# A nanobody against a DUF3775 protein

A helical tryptophan lies among the nonpolar side chains at this site, with acidic loop residues nearby. It belongs to our target, a DUF3775 domain-containing protein from Alphaproteobacteria. All structures here are models, and every verdict on binding comes from calculation rather than experiment.

Target: MAETLQETEGDLSRDEITQEIESMNDEQKDALVALFWIGRGDAEPAEWEATKALARQQHDGLVSRYLLGQPEVGEFLTEGLERMLEFGVD

Starting nanobody: QVQLVESGGGLVQAGGSLRLSCAASGFTNSVWRMEWYRQAPGKEREGVASIVISGHGTRYADSVKGRFTISRDNAKNTVYLQMNSLKPEDTAVYYCNVRVLSLREPAQEYWGQGTQVTVSA

Backbone model:
């Protein structure tokens, strides 16, 4: 039971993230990438606008493919959001 | 082929000035951040100045604030470090560093060979 739930849970989480990303507009996708990069430590919260602009510059509609190819994407998105909230910028 | 070539180092008396240059070539990806680091003999490499490509995000080590200025000439793919009011403590090999952040490749970091700065009393 637990093994089956873990495997199913992992697949459902990936599929749910994919569907949510694919429903976003370009501005939302850029913000999502920026949160991921901030959460991973590649950028700092104070650099929010520049980080979104970098994502926009490279944006070609493949944001879901990029994010789903990254290890621990959910954890880094969560960390990115937490860092932005602590910084005080939405 | 990515290359970073530093120049502008040399011997200068305390109180003097130098301008370091880092010429970047071979980059096909968006350069995210360019930085200067330095390493004095027997010490660890430390960050000196950093610039985000947008041109608005500059940062400086406390020991150089007000004396050093980082800038970029995008047309020449070159970053500069203007070093004023130099002190003997600024003696080090100065390294250029470039970070690339990309949706298509892993994050990448590149280093130059370094340029020696020597400040005599």
């Amino acid at each position: 039971m637990a093994e089956t739930l873990q495997e199913t849970e992992g697949d459902l989480s990936r599929d749910e993230i994919t569907q949510e990303i694919e429903s976003m507009n370009d501005e939302q996708k850029d913000a999502l990438v920026a949160l991921f990069w901030i959460g991973r430590g590649d950028a700092e919260p104070a650099e929010w606008e520049a980080t979104k602009a970098l994502a926009r510059q490279q944006h070609d509609g493949l944001v879901s493919r990029y994010l789903l190819g990254q290890p621990e994407v959910g954890e880094f998105l969560t960390e990115g959001l937490e860092r932005m909230l602590e910084f005080g910028v939405d | 082929q990515v290359q970073l070539v530093e120049s502008g180092g040399g011997l200068v008396q305390a109180g003097g000035s130098l301008r370091l240059s880092c010429a970047a070539s071979g980059f096909t990806n968006s350069v995210w951040r360019m930085e200067w680091y330095r390493q004095a003999p027997g010490k660890e490499r430390e960050g000196v100045a950093s610039i985000v490509i947008s041109g608005h995000g500059t940062r400086y080590a406390d020991s150089v604030k007000g004396r050093f200025t980082i800038s970029r000439d995008n047309a020449k793919n070159t970053v500069y470090l203007q070093m004023n009011s130099l002190k003997p403590e600024d003696t080090a090999v100065y390294y250029c560093n470039v970070r690339v952040l990309s949706l298509r490749e892993p994050a990448q970091e590149y280093w130059g060979q370094g340029t020696q700065v020597t400040v005599s009393a």

Numbering is sequential along each chain, without antibody conventions. In CDR3, the binder's Leu101 and Leu103 rest against that tryptophan, the target's Trp37, and their backbones hydrogen-bond to its Gln58. The binder's Trp32, in CDR1, lies against the target's Ala43, Ala50, Thr51 and Leu54. The binder's Arg33 and Arg104 form salt bridges with the target's Glu47 and Asp60, respectively.

Each mutant alters the template, the best nanobody so far, and is compared with it.

## Leu101→Ile + Leu103→Thr

What happens when both CDR3 leucines become β-branched?

Result: Binding is predicted to weaken, and the mutant cannot be reliably placed. The leucines together cover the target's Val33, Trp37, Leu54 and Tyr66; branching nearer the backbone may spoil that fit.

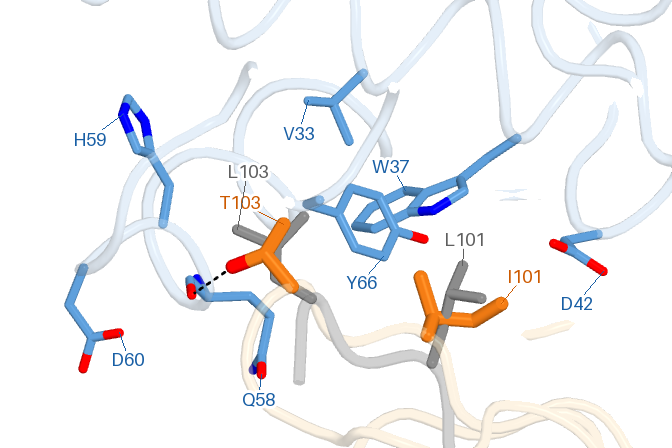
Leu101→Ile + Leu103→Thr by the target's Trp37 and Gln58, with old side chains gray, new ones orange and target residues blue. The close-ups each come from a single predicted structure, whose polar contacts are dashed; the text goes by what most predictions agree on, which may be fewer bonds.

## Val52→Asn + Ser102→Leu + Leu103→Asn

Can leucine move one place along CDR3 while asparagines enter there and in CDR2?

Result: The mutations are predicted to weaken binding sharply, leaving the pose uncertain. Asn103 plausibly suits the target's Val33 and Trp37 poorly, though the other changes may contribute.

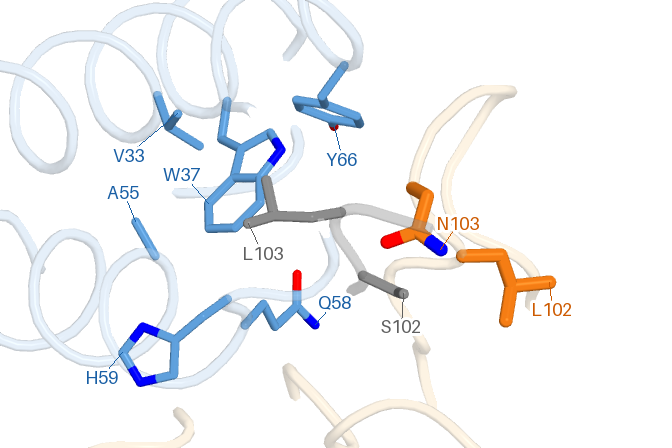
Ser102→Leu + Leu103→Asn near the target's Val33, Trp37 and Tyr66.

## Ser54→Lys + Leu101→Ser + Leu103→Ile

How does a CDR2 lysine combine with serine and isoleucine in CDR3?

Result: Predicted binding weakens, with no dependable arrangement. Serine probably cannot replace leucine's nonpolar bulk against the target's Trp37 and Leu54, but it is not tested alone.

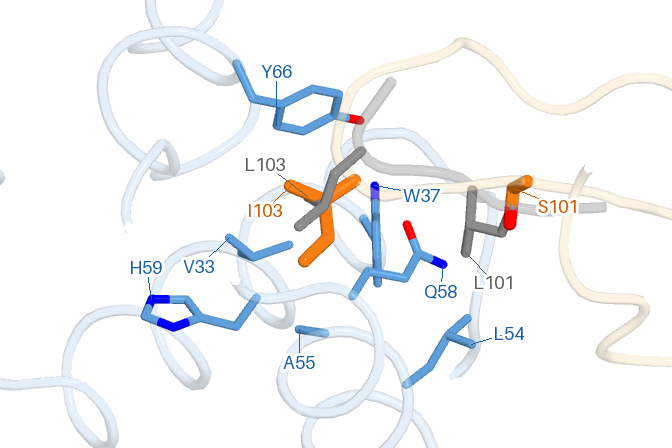
Leu101→Ser + Leu103→Ile, overlaid on the template's pose, near the target's Trp37 and Leu54.

## Arg99→Lys + Ala107→Pro

What do lysine and proline do on the flanks of CDR3?

Result: The pair is predicted to strengthen binding and becomes the template. Ala107 only grazes the target's Asp42, whereas Pro107 rests against its Arg40 and may stiffen the loop. Position 99 makes no lasting contact either way, yet the credit cannot be divided.

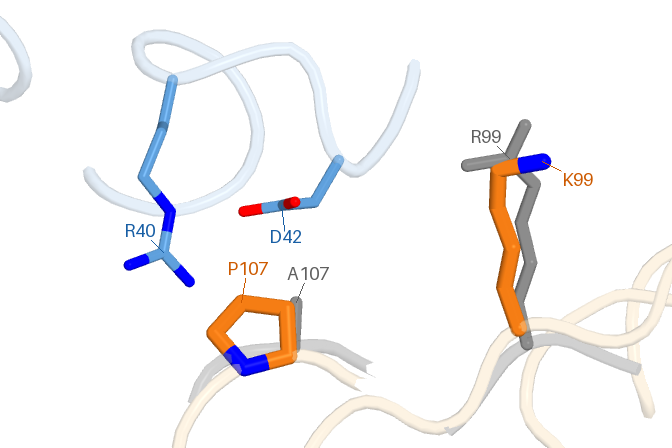
Arg99→Lys + Ala107→Pro with the target's Arg40 and Asp42.

## Ser30→Trp + Leu101→Gln + Pro107→Lys

What if CDR1 gains an aromatic ring while CDR3 becomes more polar?

Result: Expected binding weakens greatly, and no convincing pose emerges. Glutamine may sit badly against the target's Trp37, and lysine may be repelled by its Arg40.

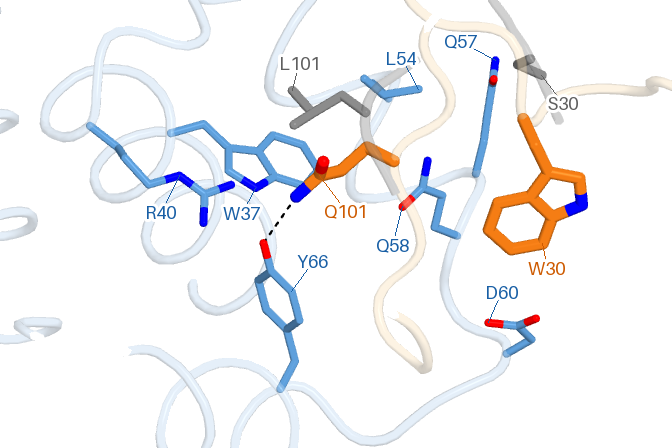
Ser30→Trp + Leu101→Gln near the target's Trp37, Leu54 and Gln57.

## Ser30→Pro

How does proline alone behave at this CDR1 position?

Result: It is predicted to strengthen binding and is carried forward. Serine merely brushes the target's Gln57; proline's nonpolar ring meets its Leu54, a likely source of the gain. The binder's Ser102 also acquires a hydrogen bond to the target's Gln58.

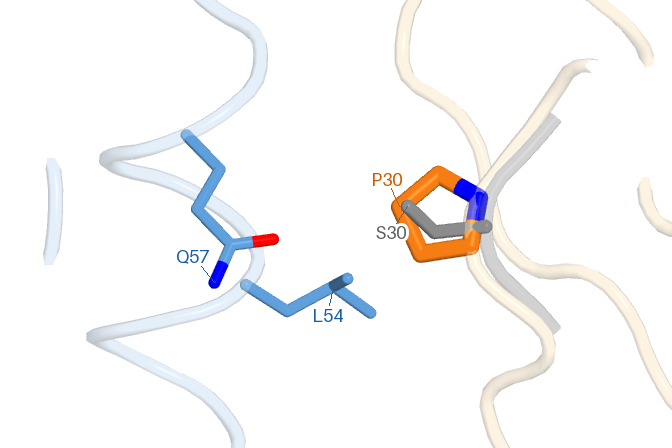
Ser30→Pro beside the target's Leu54 and Gln57.

## Pro30→Phe + Ser102→Gly + Arg104→Tyr

What comes of adding aromatics to CDR1 and CDR3, together with a glycine?

Result: The combination is predicted to weaken binding. Phe30 reaches beyond the target's Leu54 to Gln57 and Gln58, and Tyr104 keeps the hydrogen bond that arginine now makes to the Gln58 backbone. However, Gly102 loses serine's bond to Gln58, and both loops may become floppier.

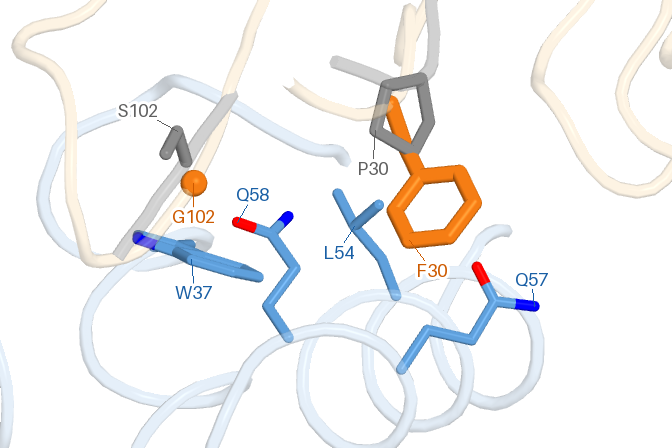
Pro30→Phe + Ser102→Gly near the target's Leu54, Gln57 and Gln58.

## Ser54→Gly + Pro107→Met

How do flexible residues fare in CDR2 and CDR3?

Result: Modelled binding weakens. Met107 gives up proline's contact with the target's Arg40 and only skims Asp42, while Gly54 loses a faint touch on its Ala50. The binder's Trp32 also loses a contact the template makes with the target's Glu47.

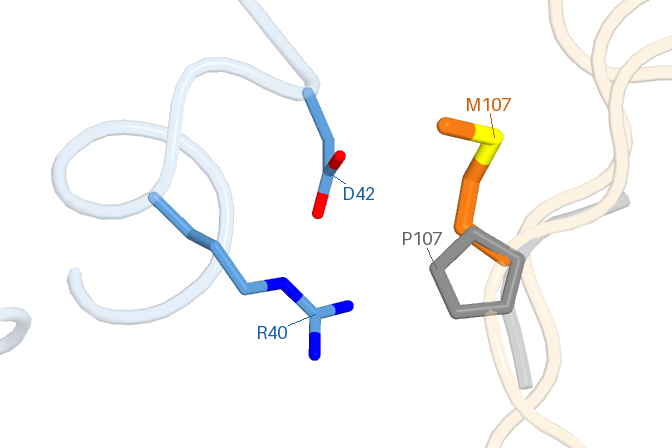
Pro107→Met near the target's Arg40 and Asp42.

## Leu101→Phe

Is one hydrophobic side chain interchangeable with another here?

Result: This mutation alone is predicted to weaken binding drastically, leaving no trustworthy pose. The space bounded by the target's Trp37, Asp42 and Leu54 apparently selects for shape, and a rigid ring may not fit.

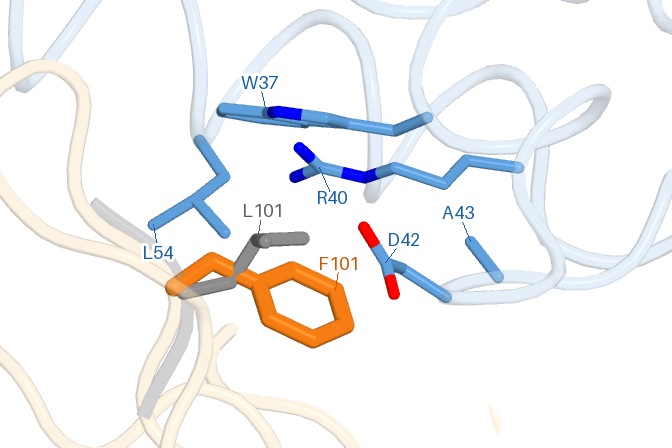
Leu101→Phe among the target's Trp37, Asp42 and Leu54.

## Ser102→His + Pro107→Asp

What follows from placing histidine and an acid in CDR3?

Result: Binding is predicted to weaken steeply, and the docking is unresolved. Histidine may crowd the target's Gln58, serine's partner. Aspartate could attract the target's Arg40 but also repel its Asp42.

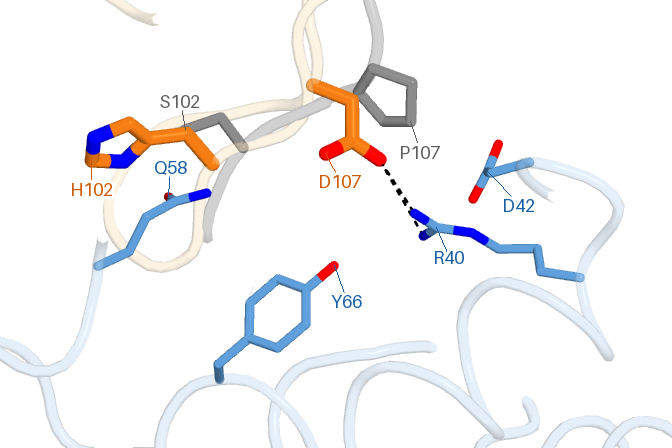
Ser102→His + Pro107→Asp near the target's Arg40, Asp42 and Gln58.

## Leu101→Lys + Arg104→Tyr + Pro107→Phe

Can CDR3 relocate its positive charge and take on aromatic rings?

Result: Predicted binding weakens severely, without a credible pose. Although the target's Asp42 is close, burying lysine against its Trp37 and Leu54 is probably costly. Proline's constraint on the loop goes too.

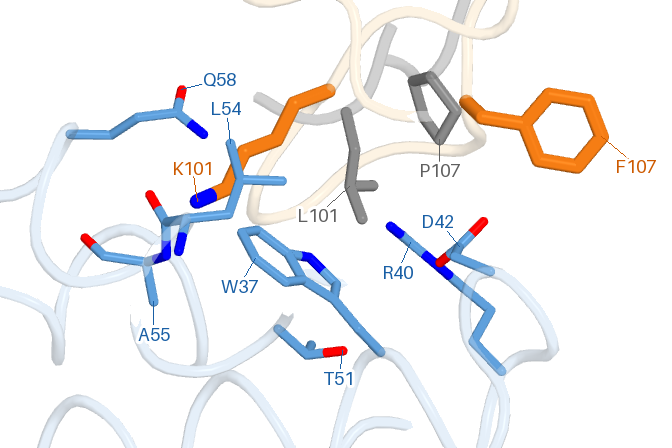
Leu101→Lys + Pro107→Phe, overlaid on the template's pose, near the target's Trp37, Arg40 and Leu54.

## Pro30→Trp + Val52→His + Ser102→Thr

What does a larger residue in every CDR do?

Result: The set is predicted to weaken binding substantially. The replaced residues meet the target's Leu54, Glu47 and Gln58, respectively. Crowding is possible, but with the mutant's placement uncertain, the cause stays open.

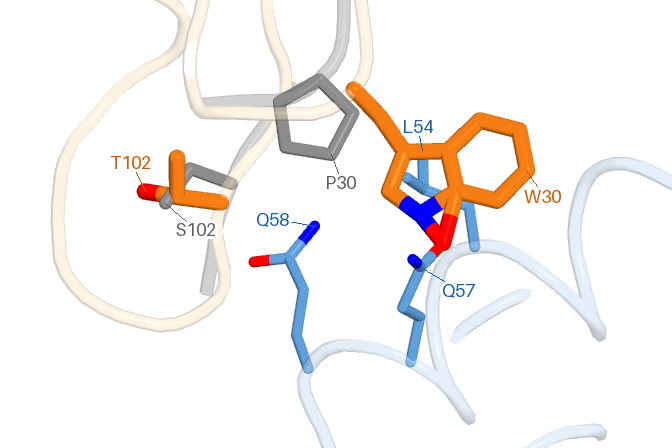
Pro30→Trp + Ser102→Thr near the target's Leu54 and Gln58.

## Ser102→Pro + Arg104→Phe

How do nonpolar rings on either side of the binder's Leu103 perform?

Result: They are predicted to weaken binding. Phe104 settles against the target's Tyr66, but both positions lose their hydrogen bonds to its Gln58, and the binder's Trp32 parts from the target's Glu47. The new packing seems insufficient compensation.

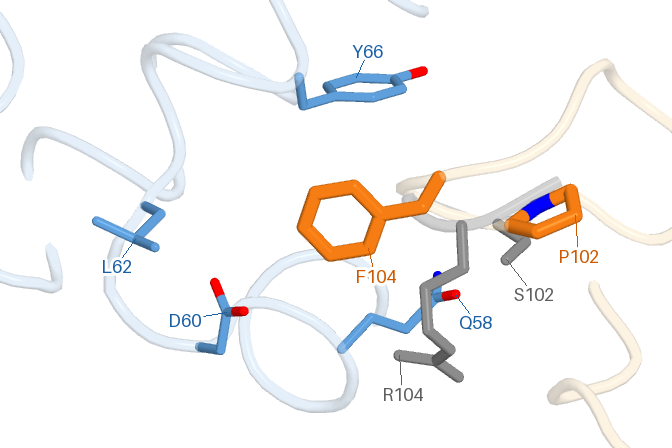
Ser102→Pro + Arg104→Phe near the target's Gln58 and Tyr66.

## Val52→Arg + Leu101→Gln + Leu103→His

What if a CDR2 arginine accompanies polar replacements for both leucines?

Result: Computed binding weakens dramatically, and no pose is well supported. Arginine might pair with the target's Glu47, but losing the nonpolar cover over its Trp37 probably matters more.

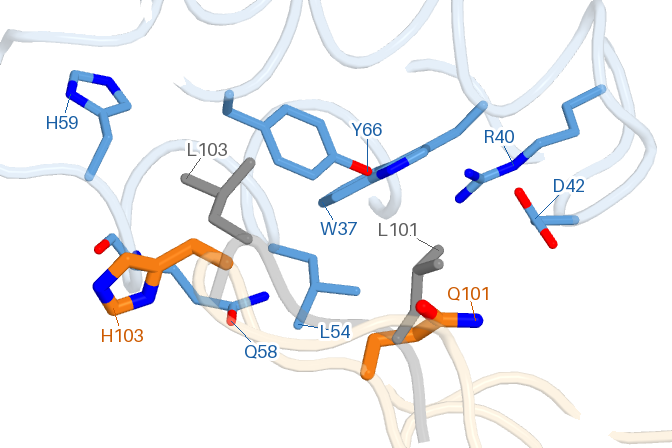
Leu101→Gln + Leu103→His, overlaid on the template's pose, near the target's Trp37 and Tyr66.

## Leu103→Ile + Arg104→Tyr + Pro107→Asp

How does CDR3 respond to isoleucine, tyrosine and aspartate together?

Result: Binding is predicted to weaken greatly despite new contacts. Tyr104 hydrogen-bonds to the target's Asp60 and leans on Leu62, while Asp107 forms a salt bridge with its Arg40. However, Asp107 also approaches the like-charged Asp42, and Ile103 no longer reaches the target's Val33; either could outweigh the gains.

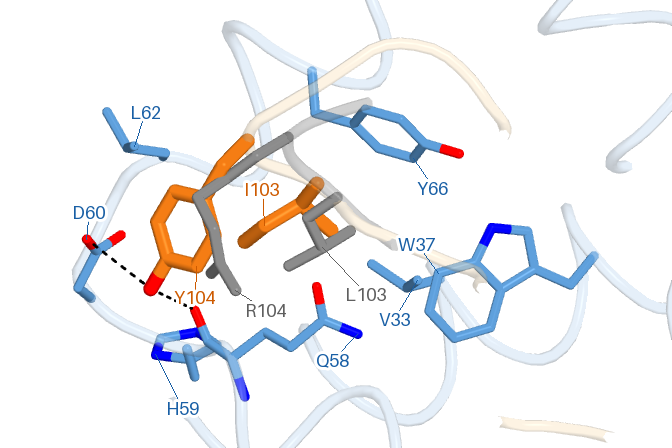
Leu103→Ile + Arg104→Tyr near the target's Val33, Asp60 and Leu62.

## Asn29→Leu + Ser54→Gly + Arg104→Ser

What about a CDR1 leucine with smaller residues in CDR2 and CDR3?

Result: These are predicted to strengthen binding, and all enter the template. The contacts do not explain it: none of the new residues steadily touches the target, and positions 102 and 104 both lose hydrogen bonds to its Gln58. Those bonds therefore look dispensable in this setting.

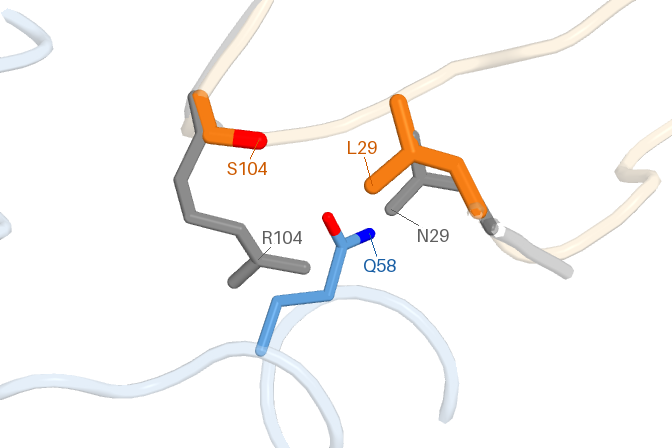
Asn29→Leu + Arg104→Ser with the target's Gln58.

## Ser102→Tyr

How does tyrosine fare between the CDR3 leucines?

Result: On its own, it is predicted to weaken binding sharply. Like serine, it only grazes the target's Gln58 and Tyr66, but the light touch on Trp37 disappears, and the binder's Pro30 loses the target's Leu54. The bulk may shift how the nanobody sits.

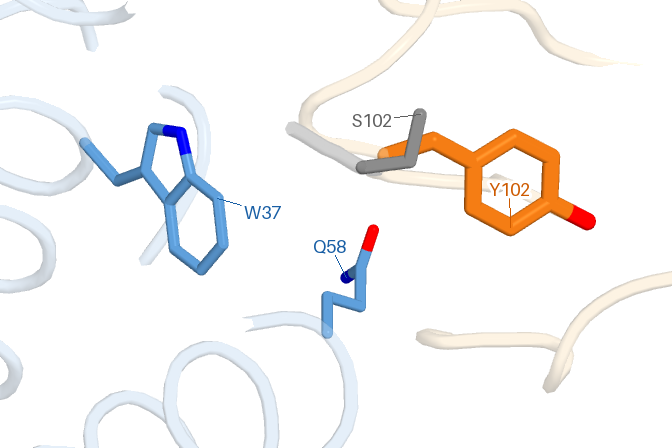
Ser102→Tyr near the target's Trp37 and Gln58.

## Val100→Thr

Does exchanging a methyl for a hydroxyl in CDR3 matter?

Result: The exchange is predicted to strengthen binding and joins the template. Neither residue holds a contact with the target, so the effect may be indirect, perhaps through loop shape.

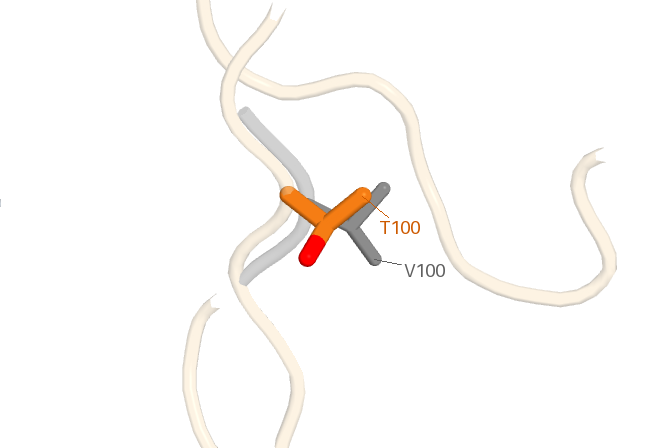
Val100→Thr, with no target residue close enough to draw.

## Val52→Asp + Leu101→Glu + Pro107→Lys

What happens when charges enter CDR2 and CDR3?

Result: Expected binding weakens heavily, with no reliable pose. Each replaces a residue that contacts a like-charged partner on the target: Glu47, Asp42 and Arg40, respectively. Repulsion is a reasonable inference.

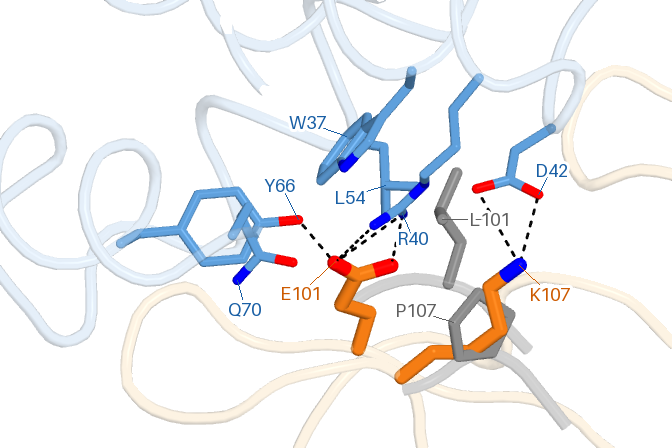
Leu101→Glu + Pro107→Lys near the target's Trp37, Arg40 and Asp42.

## What this target wants

The best design carries Asn29→Leu + Ser30→Pro + Ser54→Gly + Arg99→Lys + Val100→Thr + Arg104→Ser + Ala107→Pro. It is predicted to bind far more strongly than the start, with a confidently modelled interface.

Final nanobody: QVQLVESGGGLVQAGGSLRLSCAASGFTLPVWRMEWYRQAPGKEREGVASIVIGGHGTRYADSVKGRFTISRDNAKNTVYLQMNSLKPEDTAVYYCNVKTLSLSEPPQEYWGQGTQVTVSA

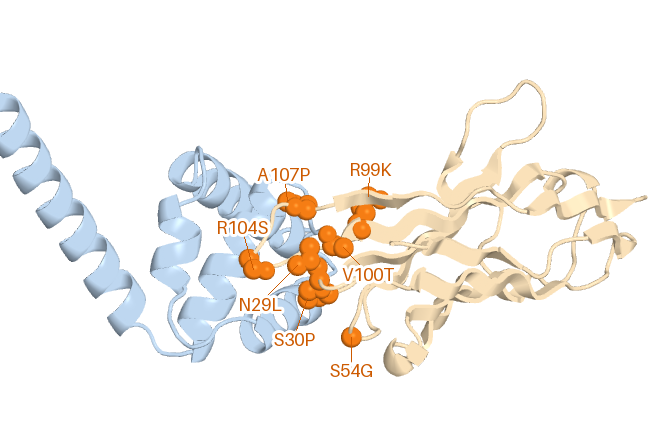
The final complex, target pale blue and binder pale orange, with side chains that differ from the start as orange spheres.

The predictions favor leucines at binder positions 101 and 103, covering the target's Trp37 while their backbones bond to its Gln58. Every mutant replacing either fares worse, though only Leu101→Phe is tested alone. They also favor a small serine between the leucines, and prolines at 30 and 107 against the target's Leu54 and Arg40.

The binder's Trp32 and Arg33, never varied, hydrogen-bond to the target's Asp42 backbone. Trp32 also covers a largely nonpolar patch, while Arg33 pairs with the target's Glu47, which the binder's Val52 touches too.

The predictions discourage aromatic bulk at 101 or 102 and, less directly, polar replacements for the leucines and charges placed beside like charges. Extra contacts alone do not ensure stronger predicted binding.